Side-chain swaps in a nanobody against a DUF2577 protein

The target, a bacterial DUF2577 domain-containing protein: MRDAGYLVNLIKRIALGAVATTYPTAIQFGKVTSVSPLKINVEQKMTLSKEHLILTRNVKDYKSKVTVNWSTESTDNHTHQIQGVKEITFHNALEIGDNVLMLRMQGDQKFIVWHKL

The starting binder, a nanobody (VHH): EVQLQASGGGLVQPGGSLRLSCAASGISFSLVYTSWYRQAPGKQREVVATISRRGGTNYQDSVEGRFTISRDMAKNTVYLQMNSLKPEDTAVYFCNAERYSDDDEEYWGQGTQVTVSS

Folding the sequences together gives this model.
């Protein structure tokens, strides 16, 4: 007869195995292999195409407003003020070879591409 | 208004070369990913070559080493140099421009026919 500690450990291993088959939400890493069409290789095991990917704005081009109070360098004894709220564009869209932080959604049908590393 | 104009197709013998051009108006190629796709009769459209905004390139395995995608920013034009053409390269070729932004953008040019016949 096996002792209680052996049985508890076996039950835990079976339960963890059963949970893993549901593909719970997990942090994963990917590498961009193509940008148009978008393809990302996840942990060197599988390549995901666009229908499985949800891009956050952190991996897209996005506009943001900034408040600035700058002066230009002096040219011909003149300077100019650049002041106030300005809109800038961050060119953060993915490039081939980028490493990305990803969230696997439960069931492994969708992956959130959260941030470039 | 964004417009892509593809040109340069034609009839060529096997082993020959063609250079396709895709000229853009209304958007700069520095802001988009650009791809060449092709579609043979009865087949699905497939990507052949891609150039990213920073010049990274990717090719379909069947054309790697024979096709080269490039661009000329002064002319706002993307090219596909096709060498060592084979009958299986016969298709209508399309240029595509894509940008992932707050309002994702995708644009297609009209196709240009490439025919490779012996």
């Amino acid at each position: 007869m096996r002792d209680a500690g052996y049985l508890v450990n076996l039950i835990k291993r079976i339960a963890l195995g059963a949970v893993a088959t549901t593909y719970p939400t997990a942090i994963q890493f990917g590498k961009v292999t193509s940008v148009s069409p978008l393809k990302i290789n996840v942990e060197q095991k599988m390549t995901l195409s666009k229908e499985h990917l949800i891009l956050t704005r952190n991996v897209k081009d996005y506009k943001s407003k900034v408040t600035v109070n700058w002066s230009t360098e002096s040219t011909d004894n003149h300077t100019h003020q650049i002041q106030g709220v300005k809109e800038i564009t961050f060119h953060n869209a993915l490039e081939i070879g980028d490493n990305v932080l990803m969230l696997r959604m439960q069931g492994d049908q969708k992956f959130i591409v959260w941030h470039k590393l | 208004e964004v417009q892509l104009q593809a040109s340069g197709g034609g009839l060529v013998q096997p082993g020959g070369s063609l250079r396709l051009s895709c000229a853009a108006s209304g958007i700069s190629f520095s802001l988009v990913y650009t791809s060449w796709y092709r579609q043979a009769p009865g087949k699905q459209r497939e990507v052949v070559a891609t150039i990213s905004r920073r010049g990274g390139t990717n090719y379909q395995d069947s054309v790697e080493g024979r096709f080269t995608i490039s661009r000329d920013m002064a002319k706002n034009t993307v090219y596909l140099q096709m060498n060592s053409l084979k009958p299986e390269d016969t298709a209508v070729y399309f240029c595509n421009a894509e940008r992932y932004s707050d309002d994702d953008e995708e644009y297609w040019g009209q196709g240009t026919q490439v025919t490779v016949s012996s």

Residues are numbered sequentially along each chain, without an antibody numbering scheme. The site on the target took in the stretch from Thr33 to Leu38, helical Lys50, strand residue Leu55, the charged and aromatic run from Lys60 to Lys63, and a loop from Ala93 to Ile96. All structures and binding calls here were predicted, and none was measured. Each step altered the best design so far, called the parent, and every swap names a binder residue.

With Tyr33Ile+Tyr100Leu, the binder was predicted to bind far more weakly than the parent. In CDR1, Tyr33 had lain against target Val35 and Ser36 and hydrogen-bonded to the Leu94 backbone. In CDR3, Tyr100 had rested on target Leu38 and Leu55 and bonded to the Val35 and Asp61 backbones. No reliable pose remained, perhaps because aliphatic side chains lack tyrosine's reach, flat ring and hydroxyl.

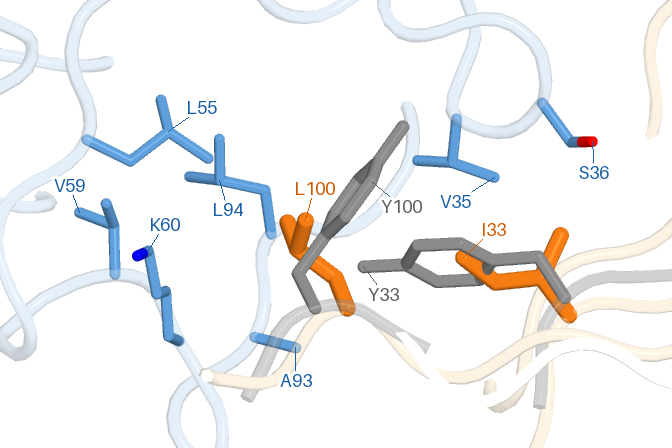
Tyr33Ile+Tyr100Leu near target Val35, Leu55 and Leu94, with old side chains gray, new ones orange and target residues blue. Each close-up shows one of several predicted models, with close polar atoms joined by dashes; the discussion ignores those that don't recur across predictions.

Arg53Val+Asp102Glu enhanced predicted affinity. In CDR2, Arg53's salt bridge to target Asp61 gave way to a backbone hydrogen bond from Val53 to target Glu95. In CDR3, Glu102 kept the packing on target Tyr62 and, being longer, also reached the Lys63 backbone. Binder Arg54 gained salt bridges to target Glu95 and Asp98, while binder Tyr100 lost its bond to target Val35. Neither swap was isolated, and both passed into the new parent.

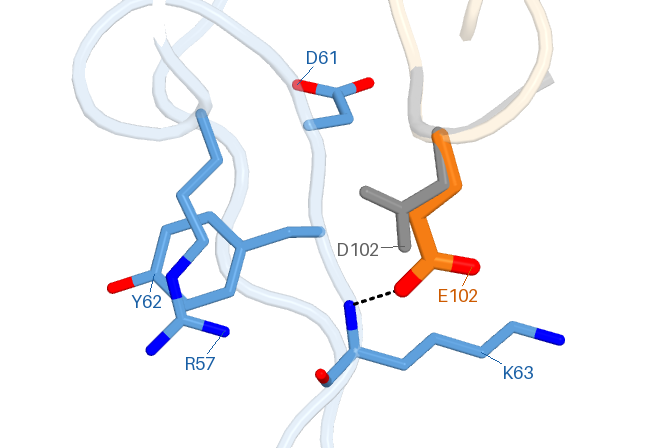
Asp102Glu beside target Asp61, Tyr62 and Lys63.

Carrying Tyr33Val+Ser35Ile, the design was probably a much weaker binder. The swaps removed Tyr33's ring and the CDR1 hydroxyl of Ser35, which had hydrogen-bonded to the side chain and backbone of target Ser36. The complex could not be placed with confidence, plausibly because these greasy replacements left polar partners unsatisfied.

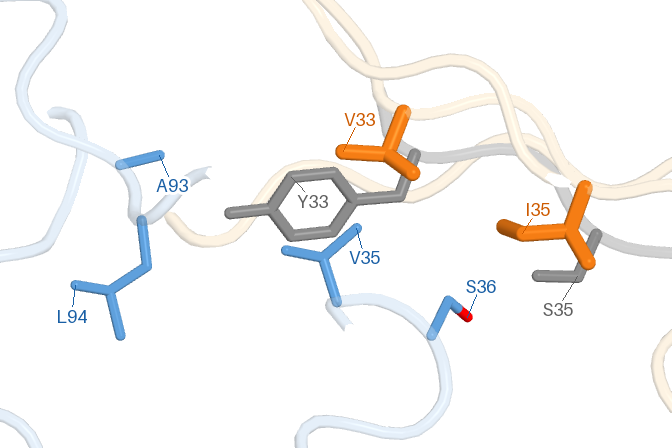
Tyr33Val+Ser35Ile near target Val35, Ser36 and Leu94.

Arg99Asp+Ser101Asn gave a modelled interaction far weaker than the parent's. In CDR3, Arg99 had formed a salt bridge with target Asp61, while Ser101 only grazed target Lys60 and Asp61. No trustworthy pose emerged. Setting one carboxylate against another was the likelier problem.

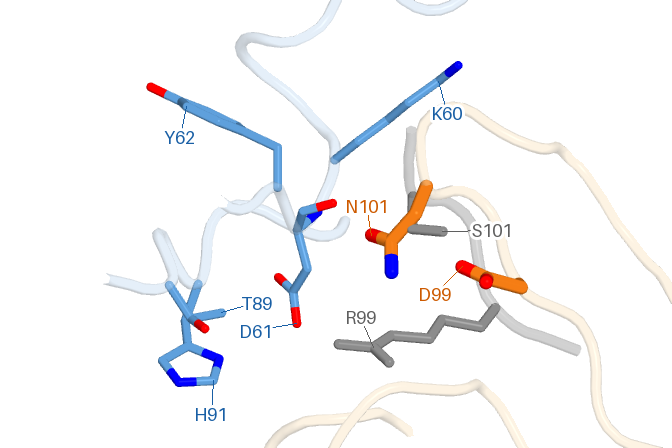
Arg99Asp+Ser101Asn near target Lys60, Asp61 and Tyr62.

With Leu31Ile+Thr50Glu, the binder was predicted to bind more strongly. Position 31 in CDR1 stayed peripheral, still brushing target Asp61 though no longer His91. In CDR2, Thr50 had packed and bonded at target Ser36 alone. Glu50 retained that and added packing on Ser34 and hydrogen bonds to Ser34 and the Val35 backbone. A carboxylate is well suited to accepting bonds from hydroxyls and backbone amides, which may explain the gain, although the swap was not tested alone. This design became the parent.

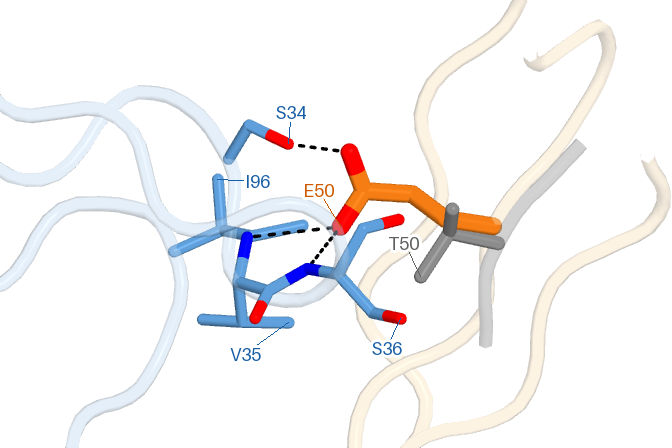
Thr50Glu beside target Ser34, Val35 and Ser36.

Gly56Ala+Glu102Trp was roughly neutral for computed affinity. Ala56 in CDR2 turned a glancing contact with target Ile96 into packing. Trp102 traded the bond to target Lys63 for a backbone bond to Asp61 and spread over Asp61, Tyr62, Lys63 and Thr89. Broader contact brought no evident advantage, and the parent stayed.

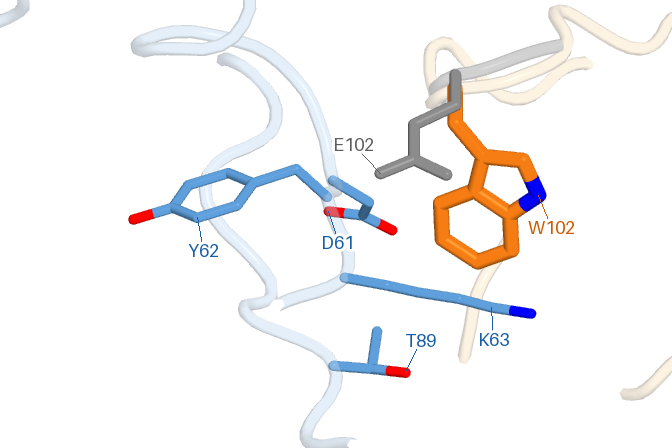
Glu102Trp beside target Asp61, Tyr62, Lys63 and Thr89.

Carrying Gly56Ser+Glu98Asp, the design was likely a far weaker binder. Gly56 had only skimmed target Ile96, but Glu98 in CDR3 had bonded to target Ser36 and paired with Lys50. The pose became uncertain. Since position 56 had accepted alanine, the shorter reach of aspartate seemed the more plausible cause.

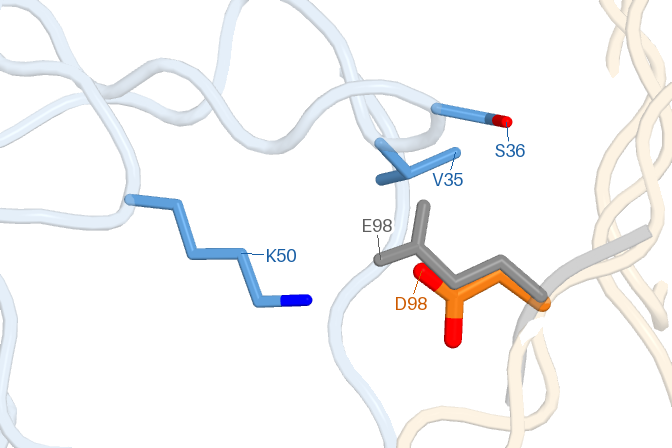
Glu98Asp near target Ser36 and Lys50.

Glu50Thr+Ser52Arg made the predicted interaction much weaker. It gave up Glu50's bonds along target Ser34 to Ser36 and replaced Ser52, a CDR2 residue hydrogen-bonded to target Glu95. No dependable pose was found. Thr50 had supported one earlier, so the bulky arginine was suspect, despite a charge complementary to Glu95.

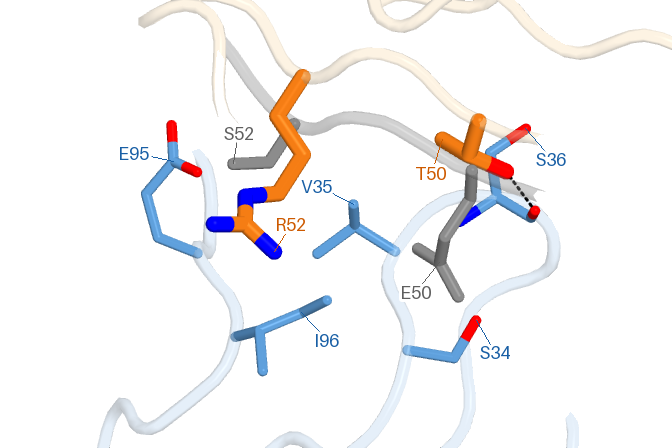
Glu50Thr+Ser52Arg near target Ser34, Ser36 and Glu95.

With Tyr33Lys+Asp104Asn, the binder was expected to bind far more weakly. Lysine put a flexible, charged chain where the ring had met target Val35, and asparagine removed the CDR3 charge that had paired with target Lys60. Either loss could explain why no convincing complex formed.

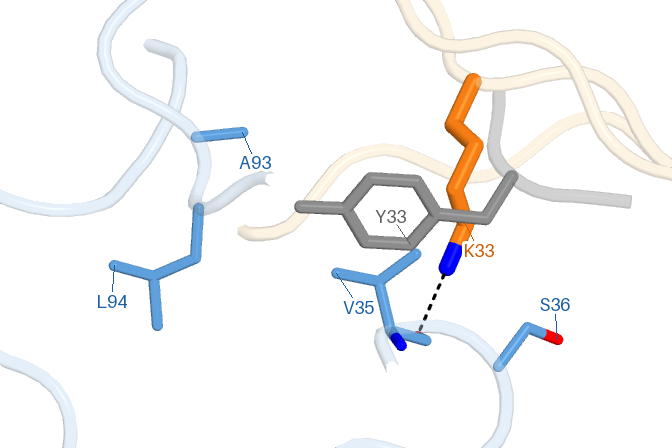
Tyr33Lys near target Val35, Ser36 and Leu94.

Ser52Leu+Tyr100Lys sharply reduced predicted affinity. Leucine could not repeat Ser52's side-chain bond to target Glu95. Tyr100 had by now been packing among target Leu38, Lys50, Leu55 and Lys60, where another lysine would probably face repulsion. The variant had no reliable pose.

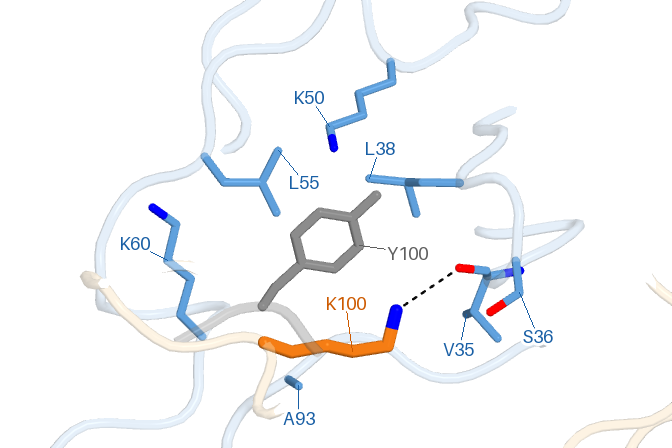
Tyr100Lys near target Leu38, Lys50, Leu55 and Lys60.

Carrying Glu50Arg+Asn96Tyr, the design was probably a much weaker binder. Arginine put a long hydrogen-bond donor in place of the acceptor facing target Ser34 to Ser36. Tyrosine added bulk at the base of CDR3, where Asn96 had just grazed target Ser36. Either mismatch might have caused the loss of a credible pose.

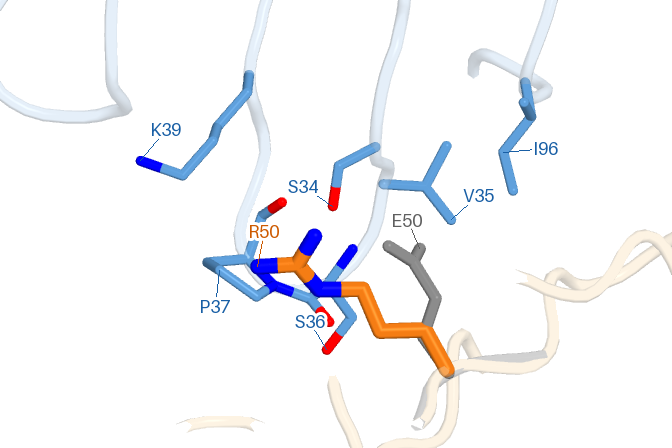
Glu50Arg, laid onto the parent's pose, near target Ser34, Val35 and Ser36.

Tyr33Arg+Gly56Asn gave a far weaker computed interaction, with no settled pose. Arginine can donate hydrogen bonds, but perhaps could not reproduce the ring's fit on target Val35 and Ser36. Asparagine also brought a polar group beside the hydrophobic target Ile96.

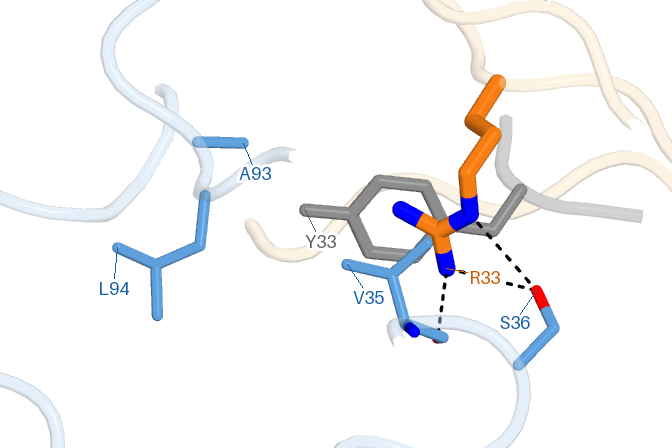
Tyr33Arg near target Val35, Ser36 and Leu94.

With Tyr33Phe+Arg54Phe, the binder was predicted to bind much more weakly. Phe33 kept the ring but lacked the hydroxyl for the target's Leu94 backbone. Arg54 had packed and bonded against target Glu95, albeit near the like charge of Lys116. No pose was dependable, which hinted that the hydroxyl mattered, though losing the arginine could equally explain it.

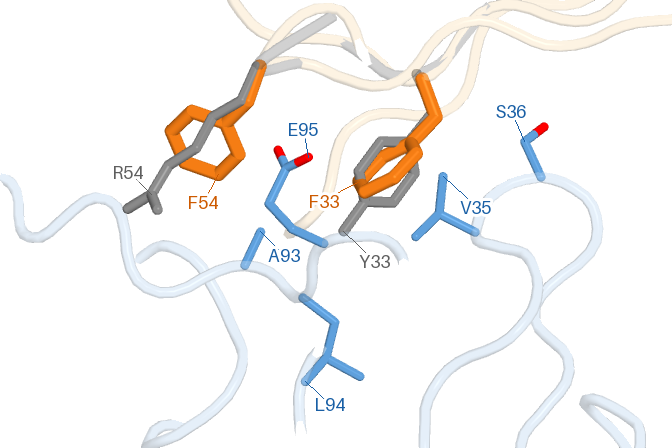
Tyr33Phe+Arg54Phe, laid onto the parent's pose, near target Val35, Leu94 and Glu95.

Tyr33Asn+Glu50His greatly lowered modelled affinity. Both positions had gripped the target around Val35 and Ser36, and the complex could no longer be placed reliably. Asparagine was probably too short to stand in for tyrosine, and histidine a poor mimic of a carboxylate.

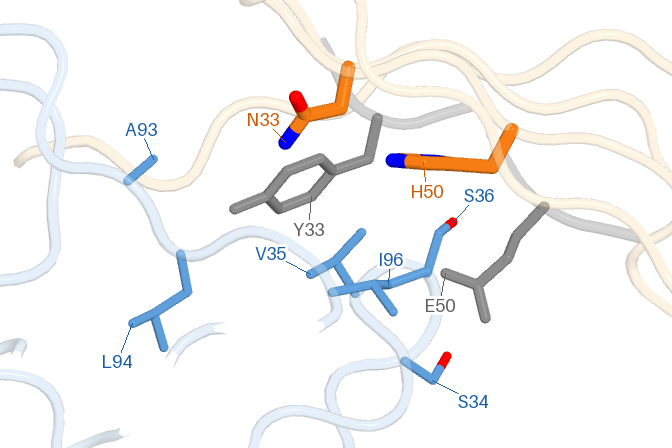
Tyr33Asn+Glu50His near target Ser34, Val35, Ser36 and Leu94.

Carrying Thr57Phe+Asn58Tyr, the design was likely a weaker binder. In CDR2, Phe57 only brushed target Ile96, as threonine had. Tyr58 lost Asn58's hydrogen bond to the target's Thr33 backbone and merely skimmed Thr33 and Ile96. Binder Asn96 and Tyr100 gained bonds to target Ser36 and Val35 respectively, but Tyr100 slipped off Lys50 and Lys60. The new rings apparently found little to pack against.

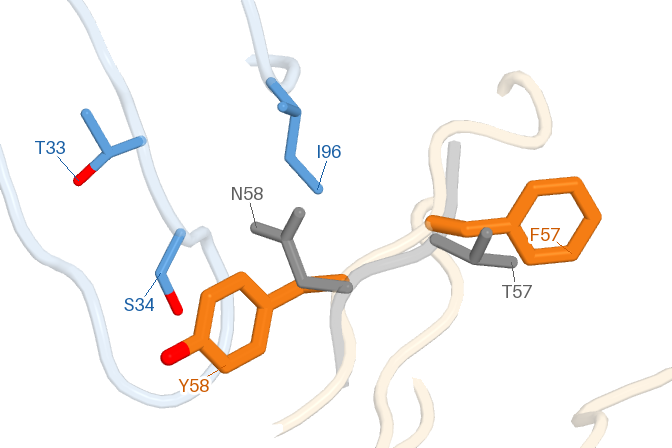
Thr57Phe+Asn58Tyr near target Thr33, Ser34 and Ile96.

Ser52Tyr+Asp104Val made the predicted interaction far weaker. A large ring replaced the small hydroxyl side chain at target Glu95, and valine could not pair with target Lys60. Crowding, the lost charge or both may have left the pose unresolved.

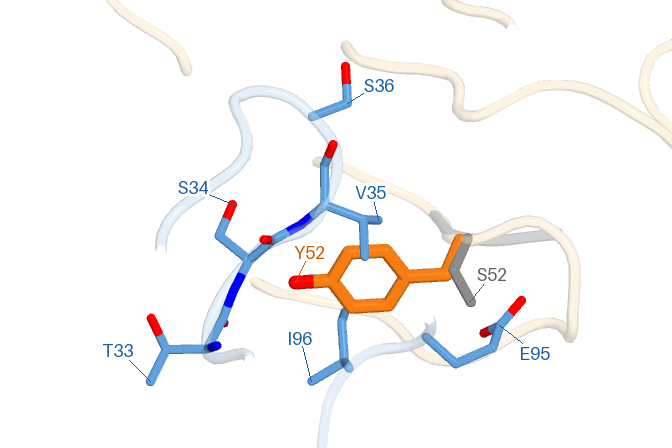
Ser52Tyr, laid onto the parent's pose, near target Val35, Glu95 and Ile96.

With Ile31Leu+Ser52Tyr, the binder was again expected to bind far more weakly, and no credible pose appeared. Position 31 hardly met target Asp61, and leucine had been tolerated there earlier. That pointed to Tyr52, suggesting that the space beside target Glu95 was too tight for the larger residues tried.

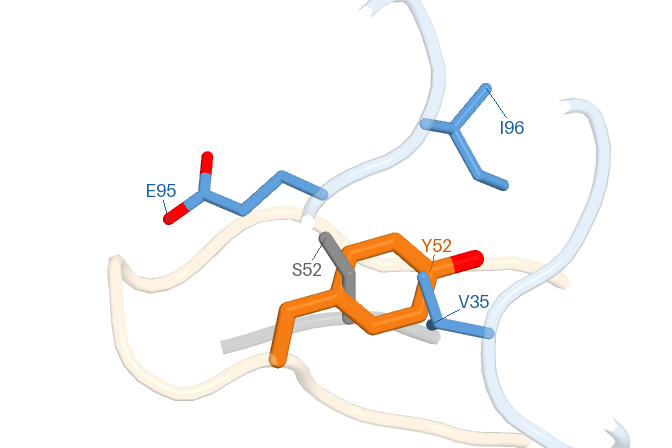
Ser52Tyr near target Val35, Glu95 and Ile96.

Ser35Asn+Val53Asn strongly reduced predicted affinity. Asn35 kept the bonds to target Ser36 and added packing there. Asn53 lost the backbone bond to target Glu95 and made only light contact with Asp61, Ala93 and Glu95. Binder Arg54 exchanged its backbone bond to target Glu95 for a bond to Ala93, while binder Tyr100 regained its bond to target Val35 but left Lys60. A loosened hold on Glu95 may have contributed, but the contacts did not fully explain so large a drop.

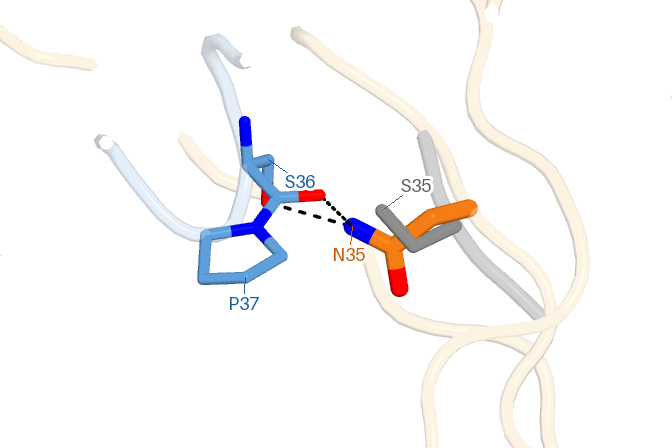
Ser35Asn beside target Ser36 and Pro37.

Carrying Val53Leu+Ser101Asn, the design probably bound about as well as the parent, which was retained. Leu53 preserved the backbone bond to target Glu95, and Asn101 packed on target Asp61 as serine had, although binder Ser35 lost its bond to the target's Ser36 backbone. This tolerance of Asn101 supported Arg99Asp as the likelier cause of the earlier drop.

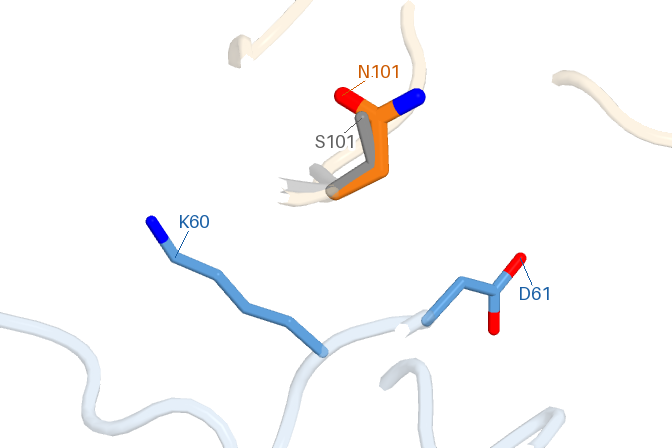
Ser101Asn beside target Lys60 and Asp61.

The best design overall carried Leu31Ile+Thr50Glu+Arg53Val+Asp102Glu. It was predicted to bind far better than the start, with moderate confidence in its interface.

Its sequence: EVQLQASGGGLVQPGGSLRLSCAASGISFSIVYTSWYRQAPGKQREVVAEISVRGGTNYQDSVEGRFTISRDMAKNTVYLQMNSLKPEDTAVYFCNAERYSEDDEEYWGQGTQVTVSS

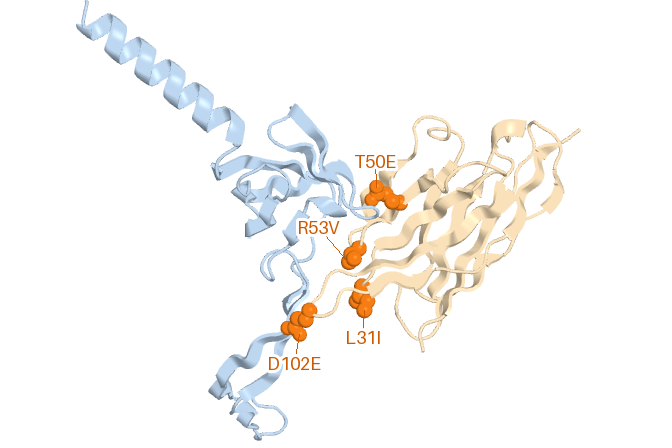
The final complex, with the target pale blue, the binder pale orange and side chains that differ from the start as orange spheres.

Because swaps came in pairs, preferences at single positions remained inferences. Along the target's Thr33 to Ser36, the predictions favored well-placed hydrogen bonding from binder Ser35, Glu50 and Asn58, with binder Tyr33 lying on Val35 and reaching the Leu94 backbone. Beside target Glu95, they favored a small hydroxyl at binder position 52, valine or leucine at 53, and keeping Arg54. In CDR3, they favored Tyr100 among the target's leucines and lysines, and complementary charges: binder Glu98 for target Lys50, Arg99 for Asp61, and Asp104 for Lys60. Binder positions 101 and 102 were more forgiving. The predictions argued against replacing either tyrosine, enlarging position 52, adding rings at 57 and 58, and shortening, neutralizing or reversing those CDR3 charges.